Mutating an antibody Fv against a PqqD family protein

The target, a PqqD family protein from Holdemanella (possibly one domain of it): MKLKDNFITHMSNGEQILVDVSGEFSGLIRNNESAARIVDCLKTETSVSKIVEQLSLEYEASNEELESAVKTVIDKLRSVGAIDE

The starting antibody Fv: VH: QVQLQQSGPGLVKPSQTLSLTCGISGDSGSSEVVYWNWLRQSPSRGLEWLGRTLSPIPGLNDYAVSMKSRITINPDTSRNQFSLQLNSVTPEDTAVYYCAREIFGDEEIVGGYIDVWGRGTLVTVSS VL: QSVLTQPPSASGTPGQRVTISCSGSSSNIGSYDVNWYQQVPGKPPKLLIYYDNKRPSGVSDRFSGSKSGTSASLAISGLQSEDEADYYCEAAILGGPSLVFGGGTKLTVL

Modelled complex:
């Protein structure tokens, strides 16, 4: 899975914003720093398990907590059509 | 408090280019992510959205499908302005043209809303 | 033809409650929040309600908004003569132009 190329990211005031340059999604997505890190992992082809593995090197959370956070971010992105499966 | 000041000619001949400028003044407060919009209004069509440009990311424009072939919106951040060009106008393009600021709330997934409108400029397309 | 459908007119007497409907589809009102604008004759539109039911500072609590499914409603309680204006609903849309407006409702205060 991967973030679609037409969704671009930008850091603004300590938040990540995502905008769909195709115009199919007309809104704005806001991510905090931890969600932004997960989205950055999705800029290349990856999986939930690969993202959890990478984040376990960077965060003190358990693998179960990391997996839940990763799935939450992915589900949010899917809800607006931002994921290439 | 943001204020929008429109300028440009009120009369344009058919087949020519309609050009308008919107000046931005005042303190925007905390709004960093903004769409600058152009809209128009006529008795026959009501309010019609034409397009928008995203600040702070230059070159990110959305245009109405019906206008895509004729419209250009240009930000000019150095002058605190943005402009509209509409090519090859016909009498059907006669309308009051508005510039407008669209802002976003603080929630994770949000649409925008227009919180400030310019006063409008009547543009008549006639020979 | 407007993507969002509003009645072309509405009327009431001072002190009454009036509602203005806005009917859309799953791709607009069903997916995005509804905003409402008031336009007094000869003036530009002005934000009245945003995100379905929120009032900006300076807008009377006589104005309220609601949404159910693919329909939205603007209510004006304690109707006053200065409420005589045109009212427009607006939403974003999936897969198309970014903003769509209703055709507008002319409110007359009798």
């Amino acid at each position: 899975m991967k973030l679609k190329d037409n969704f671009i990211t930008h850091m603004s005031n300590g938040e990540q914003i995502l905008v769909d340059v195709s115009g199919e999604f007309s809104g704005l997505i806001r991510n905090n720093e931890s969600a932004a890190r997960i989205v950055d992992c999705l800029k290349t082809e990856t999986s939930v398990s690969k993202i959890v593995e990478q984040l376990s090197l960077e965060y003190e959370a358990s693998n179960e907590e990391l997996e839940s956070a990763v799935k939450t971010v992915i589900d949010k992105l899917r809800s607006v059509g931002a994921i290439d499966e | 408090q943001v204020q929008l000041q429109q300028s440009g000619p009120g009369l344009v001949k058919p087949s020519q280019t309609l050009s308008l400028t919107c000046g931005i003044s005042g303190d925007s407060g905390s709004s960093e992510v903004v769409y600058w919009n152009w809209l128009r209004q006529s008795p026959s069509r009501g309010l019609e959205w034409l397009g928008r440009t995203l600040s702070p990311i230059p070159g990110l424009n959305d245009y109405a499908v019906s206008m895509k072939s004729r419209i250009t919106i240009n930000p000019d951040t150095s002058r605190n302005q943005f402009s509209l060009q509409l090519n090859s106008v016909t009498p059907e393009d006669t309308a009051v043209y508005y510039c407008a600021r669209e802002i976003f709330g603080d929630e994770e997934i949000v649409g925008g809303y227009i919180d400030v409108w310019g006063r409008g400029t009547l543009v008549t397309v006639s020979s | 033809q407007s993507v969002l459908t509003q009645p072309p007119s509405a009327s009431g007497t001072p002190g009454q409650r009036v509602t203005i409907s806005c009917s859309g589809s799953s791709s607009n009102i069903g997916s995005y929040d509804v905003n409402w604008y008031q336009q007094v004759p000869g003036k530009p539109p002005k934000l009245l309600i945003y995100y379905d039911n929120k009032r900006p500072s300076g807008v009377s609590d006589r104005f309220s908004g609601s949404k159910s499914g693919t329909s939205a409603s603007l209510a004006i309680s304690g109707l006053q003569s200065e409420d005589e204006a045109d009212y427009y609903c607006e939403a974003a849309i999936l897969g198309g132009p970014s903003l769509v407006f209703g055709g507008g409702t002319k409110l007359t205060v009798l």

The site takes in the target's strand residues H10, I17, V19, L28 and R30, the loop from V21 to G27, and helical K76 and V80. Antibody residues are always marked heavy or light, and numbering is sequential along each chain. Every structure and binding effect here is computed, not measured. Each step mutates the best design so far, called the reference.

Which way do heavy E108G and V110T, in CDR-H3, shift affinity? Result: neither way; predicted affinity is about unchanged, and the reference stays. Both positions keep their backbone hydrogen bonds, to R30 and L28 respectively, but glycine gives up the packing and salt bridge with K76. Either both mutations matter little or they offset each other.

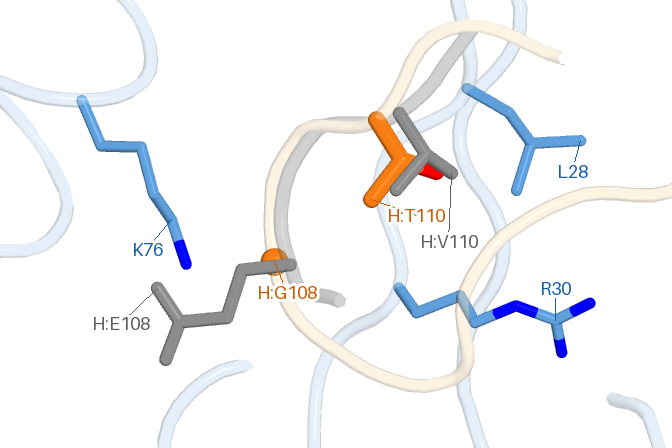
Heavy E108G and V110T with target L28, R30 and K76; in close-ups, old side chains are gray, new ones orange and target residues blue. In every panel, a dashed line is a polar contact in that particular model; only those that persist from model to model count as bonds in the text.

Are heavy E107G and G112P, also in CDR-H3, an upgrade? Result: yes, a predicted upgrade, and both carry forward. The glutamate only grazed R30, whereas glycine hydrogen-bonds to it through the backbone. The proline brushes S26 and G27, though the light chain loses its hydrogen bonds to S26. Glycine's freedom and proline's stiffness may each help the loop settle.

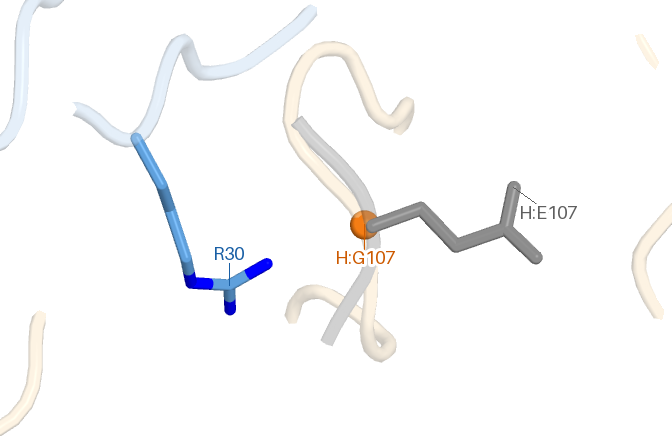
Heavy E107G beside target R30.

Does heavy V110T on its own make a weaker binder? Result: not weaker but stronger, by prediction, and it joins the reference. Threonine keeps valine's branched shape and its backbone bond with L28, and adds a hydrogen bond to R30. That bond, absent in the first step, may explain the gain.

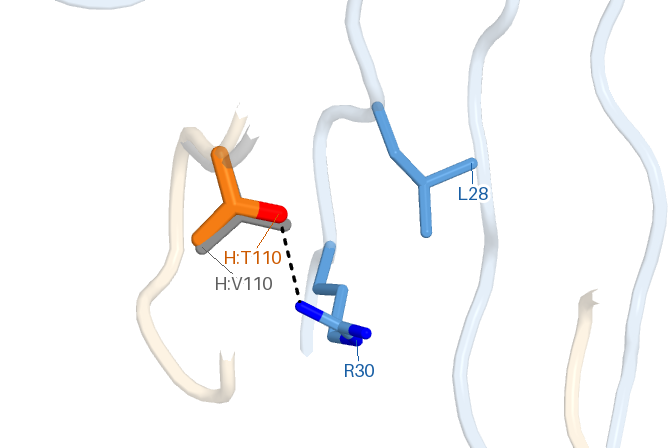
Heavy V110T with target L28 and R30.

Where does a variant with heavy P56I, heavy T110S and light G96E land relative to the reference? Result: below it in predicted affinity. Isoleucine in CDR-H2 packs against H10, but neighbouring heavy I57 loses that contact. Serine drops the hydrogen bond to R30, and the glutamate in CDR-L3 only skims G23 and S26. No single mutation can be blamed.

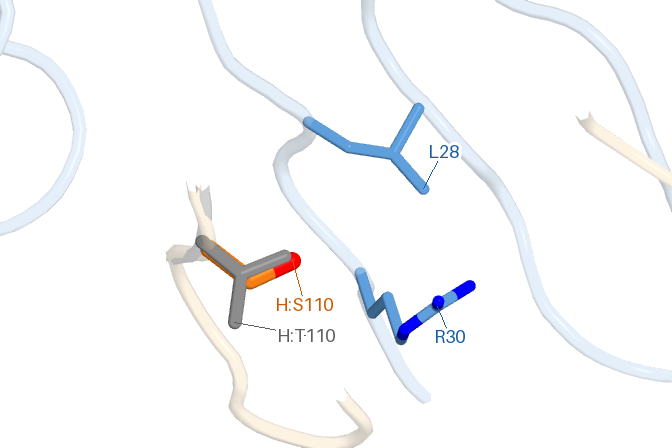
Heavy T110S with target L28 and R30.

What do heavy L54S and P56A, in CDR-H2, do to binding? Result: negative, with a large predicted loss. Leucine rested against V19, while the small, polar serine makes no lasting contact. Alanine gains a backbone hydrogen bond to H10, which plausibly cannot repay the lost hydrophobic packing, though the mutations are not tested apart.

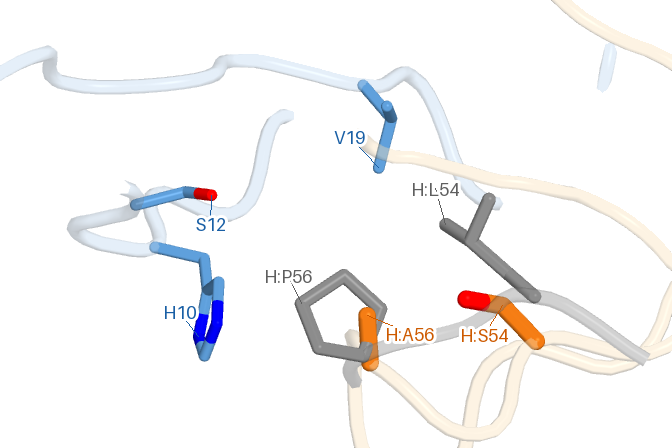
Heavy L54S and P56A with target H10, S12 and V19.

In which direction do heavy Y35F and I109V move affinity? Result: downward; affinity likely drops. Isoleucine in CDR-H3 lies against F25, K76 and V80, and valine, one carbon shorter, no longer packs against V80. Heavy position 35, in CDR-H1, merely trades a faint touch on V19 for one on S26, so the shortened side chain is the likelier cause.

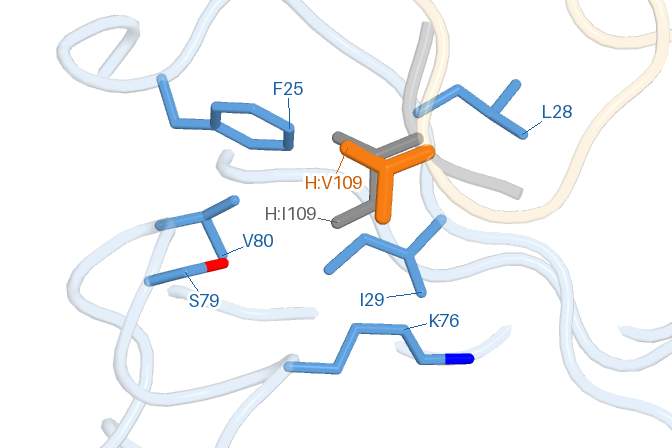
Heavy I109V among target F25, L28, I29, K76, S79 and V80.

Do heavy I103S, light G96Q and light P97N amount to an upgrade? Result: yes, the prediction improves, and all three are kept. In CDR-L3, proline packed against G23, and asparagine now hydrogen-bonds to the backbone of D20 and V21. Light G95 also gains a backbone bond with G23. The glutamine barely meets the target, and heavy position 103 has no stable contact before or after. An amide suits exposed loop backbone, but the credit belongs to the set.

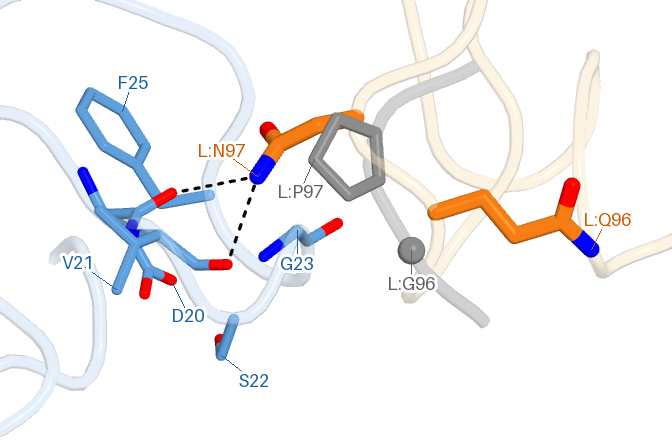
Light P97N and G96Q along target D20, V21, S22, G23 and F25.

Would heavy F104Y with I109V weaken the binder? Result: yes, it is predicted to be much weaker. Tyrosine in CDR-H3 packs against G27 and L28 just as phenylalanine did, while valine again falls short of V80. That recurring loss points to heavy I109, although the added hydroxyl could carry a cost of its own.

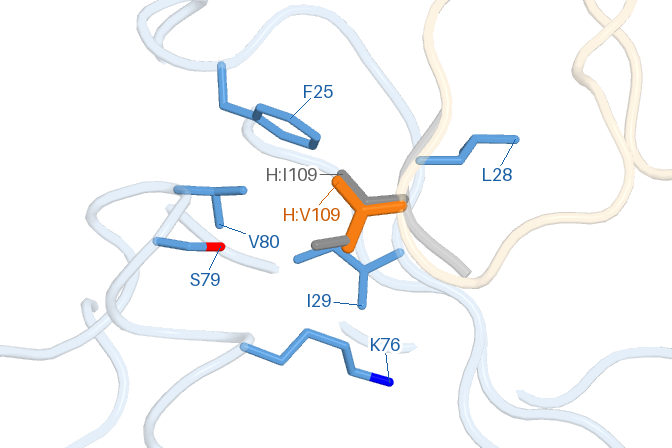
Heavy I109V with target F25, L28, I29, K76, S79 and V80.

Where does light Q96P fall against the reference? Result: far below it, as computed. Neither side chain does more than graze the target, yet light G95 and light Y32 lose their hydrogen bonds to G23, and light Y32 stops packing against S26. Proline restricts the backbone and probably bends CDR-L3 out of register.

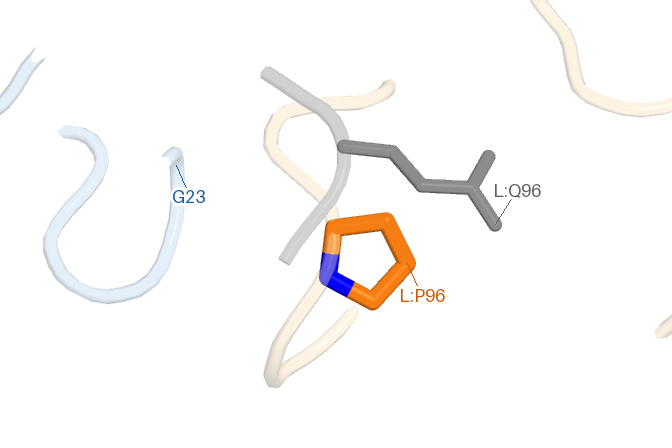
Light Q96P near target G23.

What is the effect of heavy L60I on binding? Result: neutral in the prediction, so leucine stays. This CDR-H2 leucine lightly touches I8, V19 and V21, and isoleucine still brushes I8 and V21. So loose a contact seems indifferent to where the side chain branches.

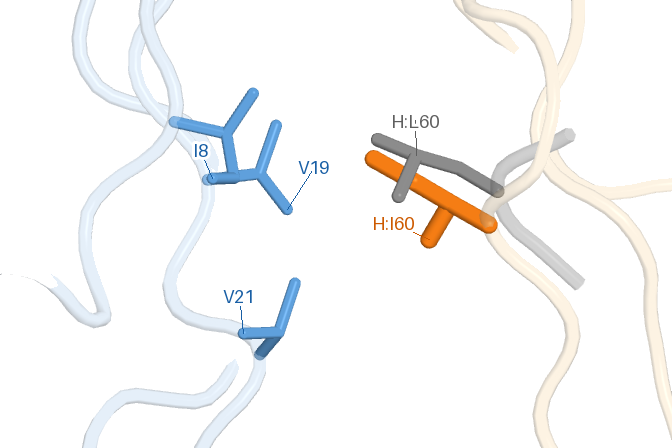
Heavy L60I near target I8, V19 and V21.

Which way does affinity go with heavy G111F and light Y32N? Result: upward; affinity likely rises, and both enter the reference. Glycine in CDR-H3 hardly touched S26 and G27, while phenylalanine packs across F25, S26 and G27. In CDR-L1, asparagine exchanges tyrosine's packing and bonds along G23 to S26 for a hydrogen bond to S26. The smaller residue may leave room for the new ring. Heavy T110 now packs against L28 and loses its bond to R30, so that bond appears dispensable here.

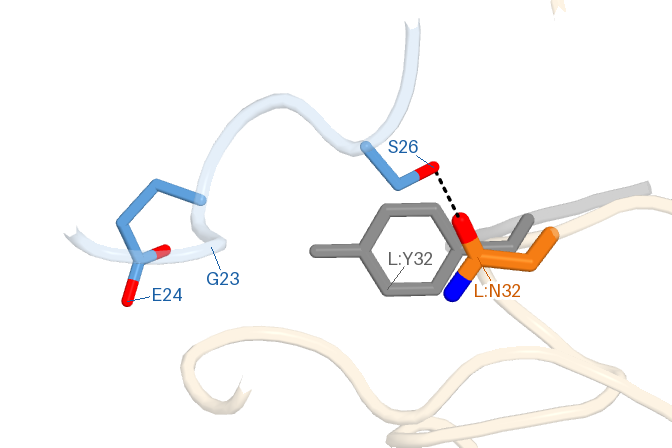
Light Y32N with target G23, E24 and S26.

Is the combination of heavy L60Y, heavy G105R and light G95D an upgrade? Result: no, a predicted downgrade. Tyrosine packs against I8 and V21 in place of V19, where leucine had settled. Arginine and aspartate preserve the glycines' backbone bonds, to R30 and G23, but the aspartate sits close to E24. Repulsion between those acids is a plausible contributor.

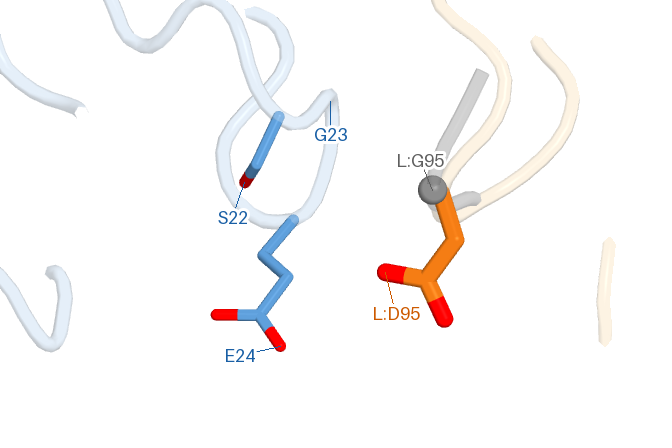
Light G95D beside target S22, G23 and E24.

Does heavy F104A leave a weaker binder? Result: yes, weaker in the model. The ring packed against L28, and alanine only skims L28 and R30. Heavy L54 and T110 also lose their packing, and new contacts from CDR-H1 and CDR-H2 do not compensate. The ring probably both covers L28 and steadies its neighbours.

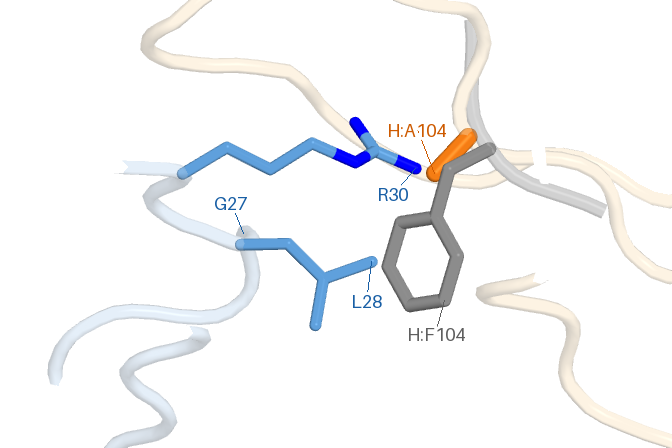
Heavy F104A with target G27, L28 and R30.

Where do heavy F104Y and light Q96P together land? Result: below the reference in predicted binding. Tyrosine keeps the L28 packing and adds G27. Proline makes no steady contact, while light N97 loses its bond to D20 and light L94 its packing against E24. A disturbed CDR-L3 would fit the earlier Q96P result, leaving tyrosine's own effect unsettled.

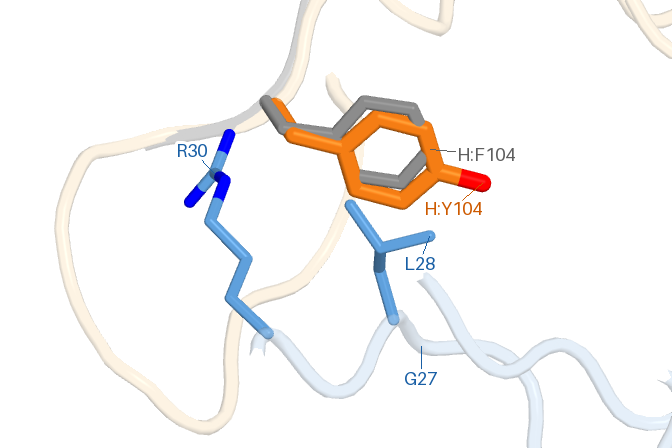
Heavy F104Y with target G27, L28 and R30.

And, how do heavy F104P and F111L affect binding? Result: negative, according to the prediction. Proline swaps packing on L28 for a backbone bond to R30, as heavy G105 loses its own. Leucine keeps F25 but no longer covers S26 and G27. Broad rings seem to suit this surface better, though both are removed at once.

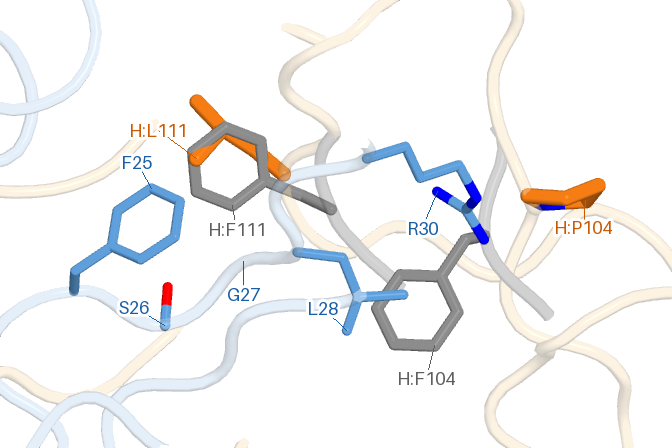
Heavy F104P and F111L with target F25, S26, G27, L28 and R30.

The best design carries heavy I103S, E107G, V110T, G111F and G112P with light Y32N, G96Q and P97N. It is predicted to bind far better than the start, with a confidently modelled interface.

Its sequence: VH: QVQLQQSGPGLVKPSQTLSLTCGISGDSGSSEVVYWNWLRQSPSRGLEWLGRTLSPIPGLNDYAVSMKSRITINPDTSRNQFSLQLNSVTPEDTAVYYCARESFGDGEITFPYIDVWGRGTLVTVSS VL: QSVLTQPPSASGTPGQRVTISCSGSSSNIGSNDVNWYQQVPGKPPKLLIYYDNKRPSGVSDRFSGSKSGTSASLAISGLQSEDEADYYCEAAILGQNSLVFGGGTKLTVL

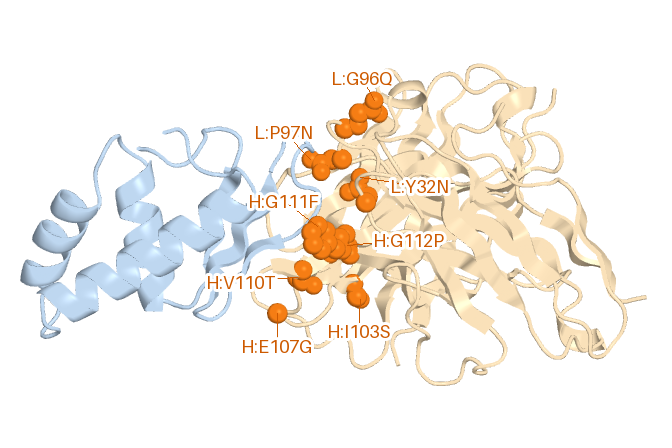
The final complex, with the target pale blue, the antibody pale orange and side chains that differ from the start as orange spheres.

So what does this target want? The predictions favor a CDR-H3 whose backbone hydrogen-bonds to L28 and R30, with glycine at heavy 107 and threonine at heavy 110. Around it they favor hydrophobic cover: phenylalanine at heavy 104 on L28 and at heavy 111 across F25 to G27, isoleucine at heavy 109 reaching V80, and leucine at heavy 54 on V19. On the light chain, they favor asparagines at 32 and 97, bonding to S26 and to the backbone of D20 and V21.

The predictions argue against proline at light 96 and alanine at heavy 104, each tested alone. With less certainty, since these mutations came in combinations, they also disfavor shrinking heavy L54, I109 or F111, and placing an acid at light 95 beside the target's E24.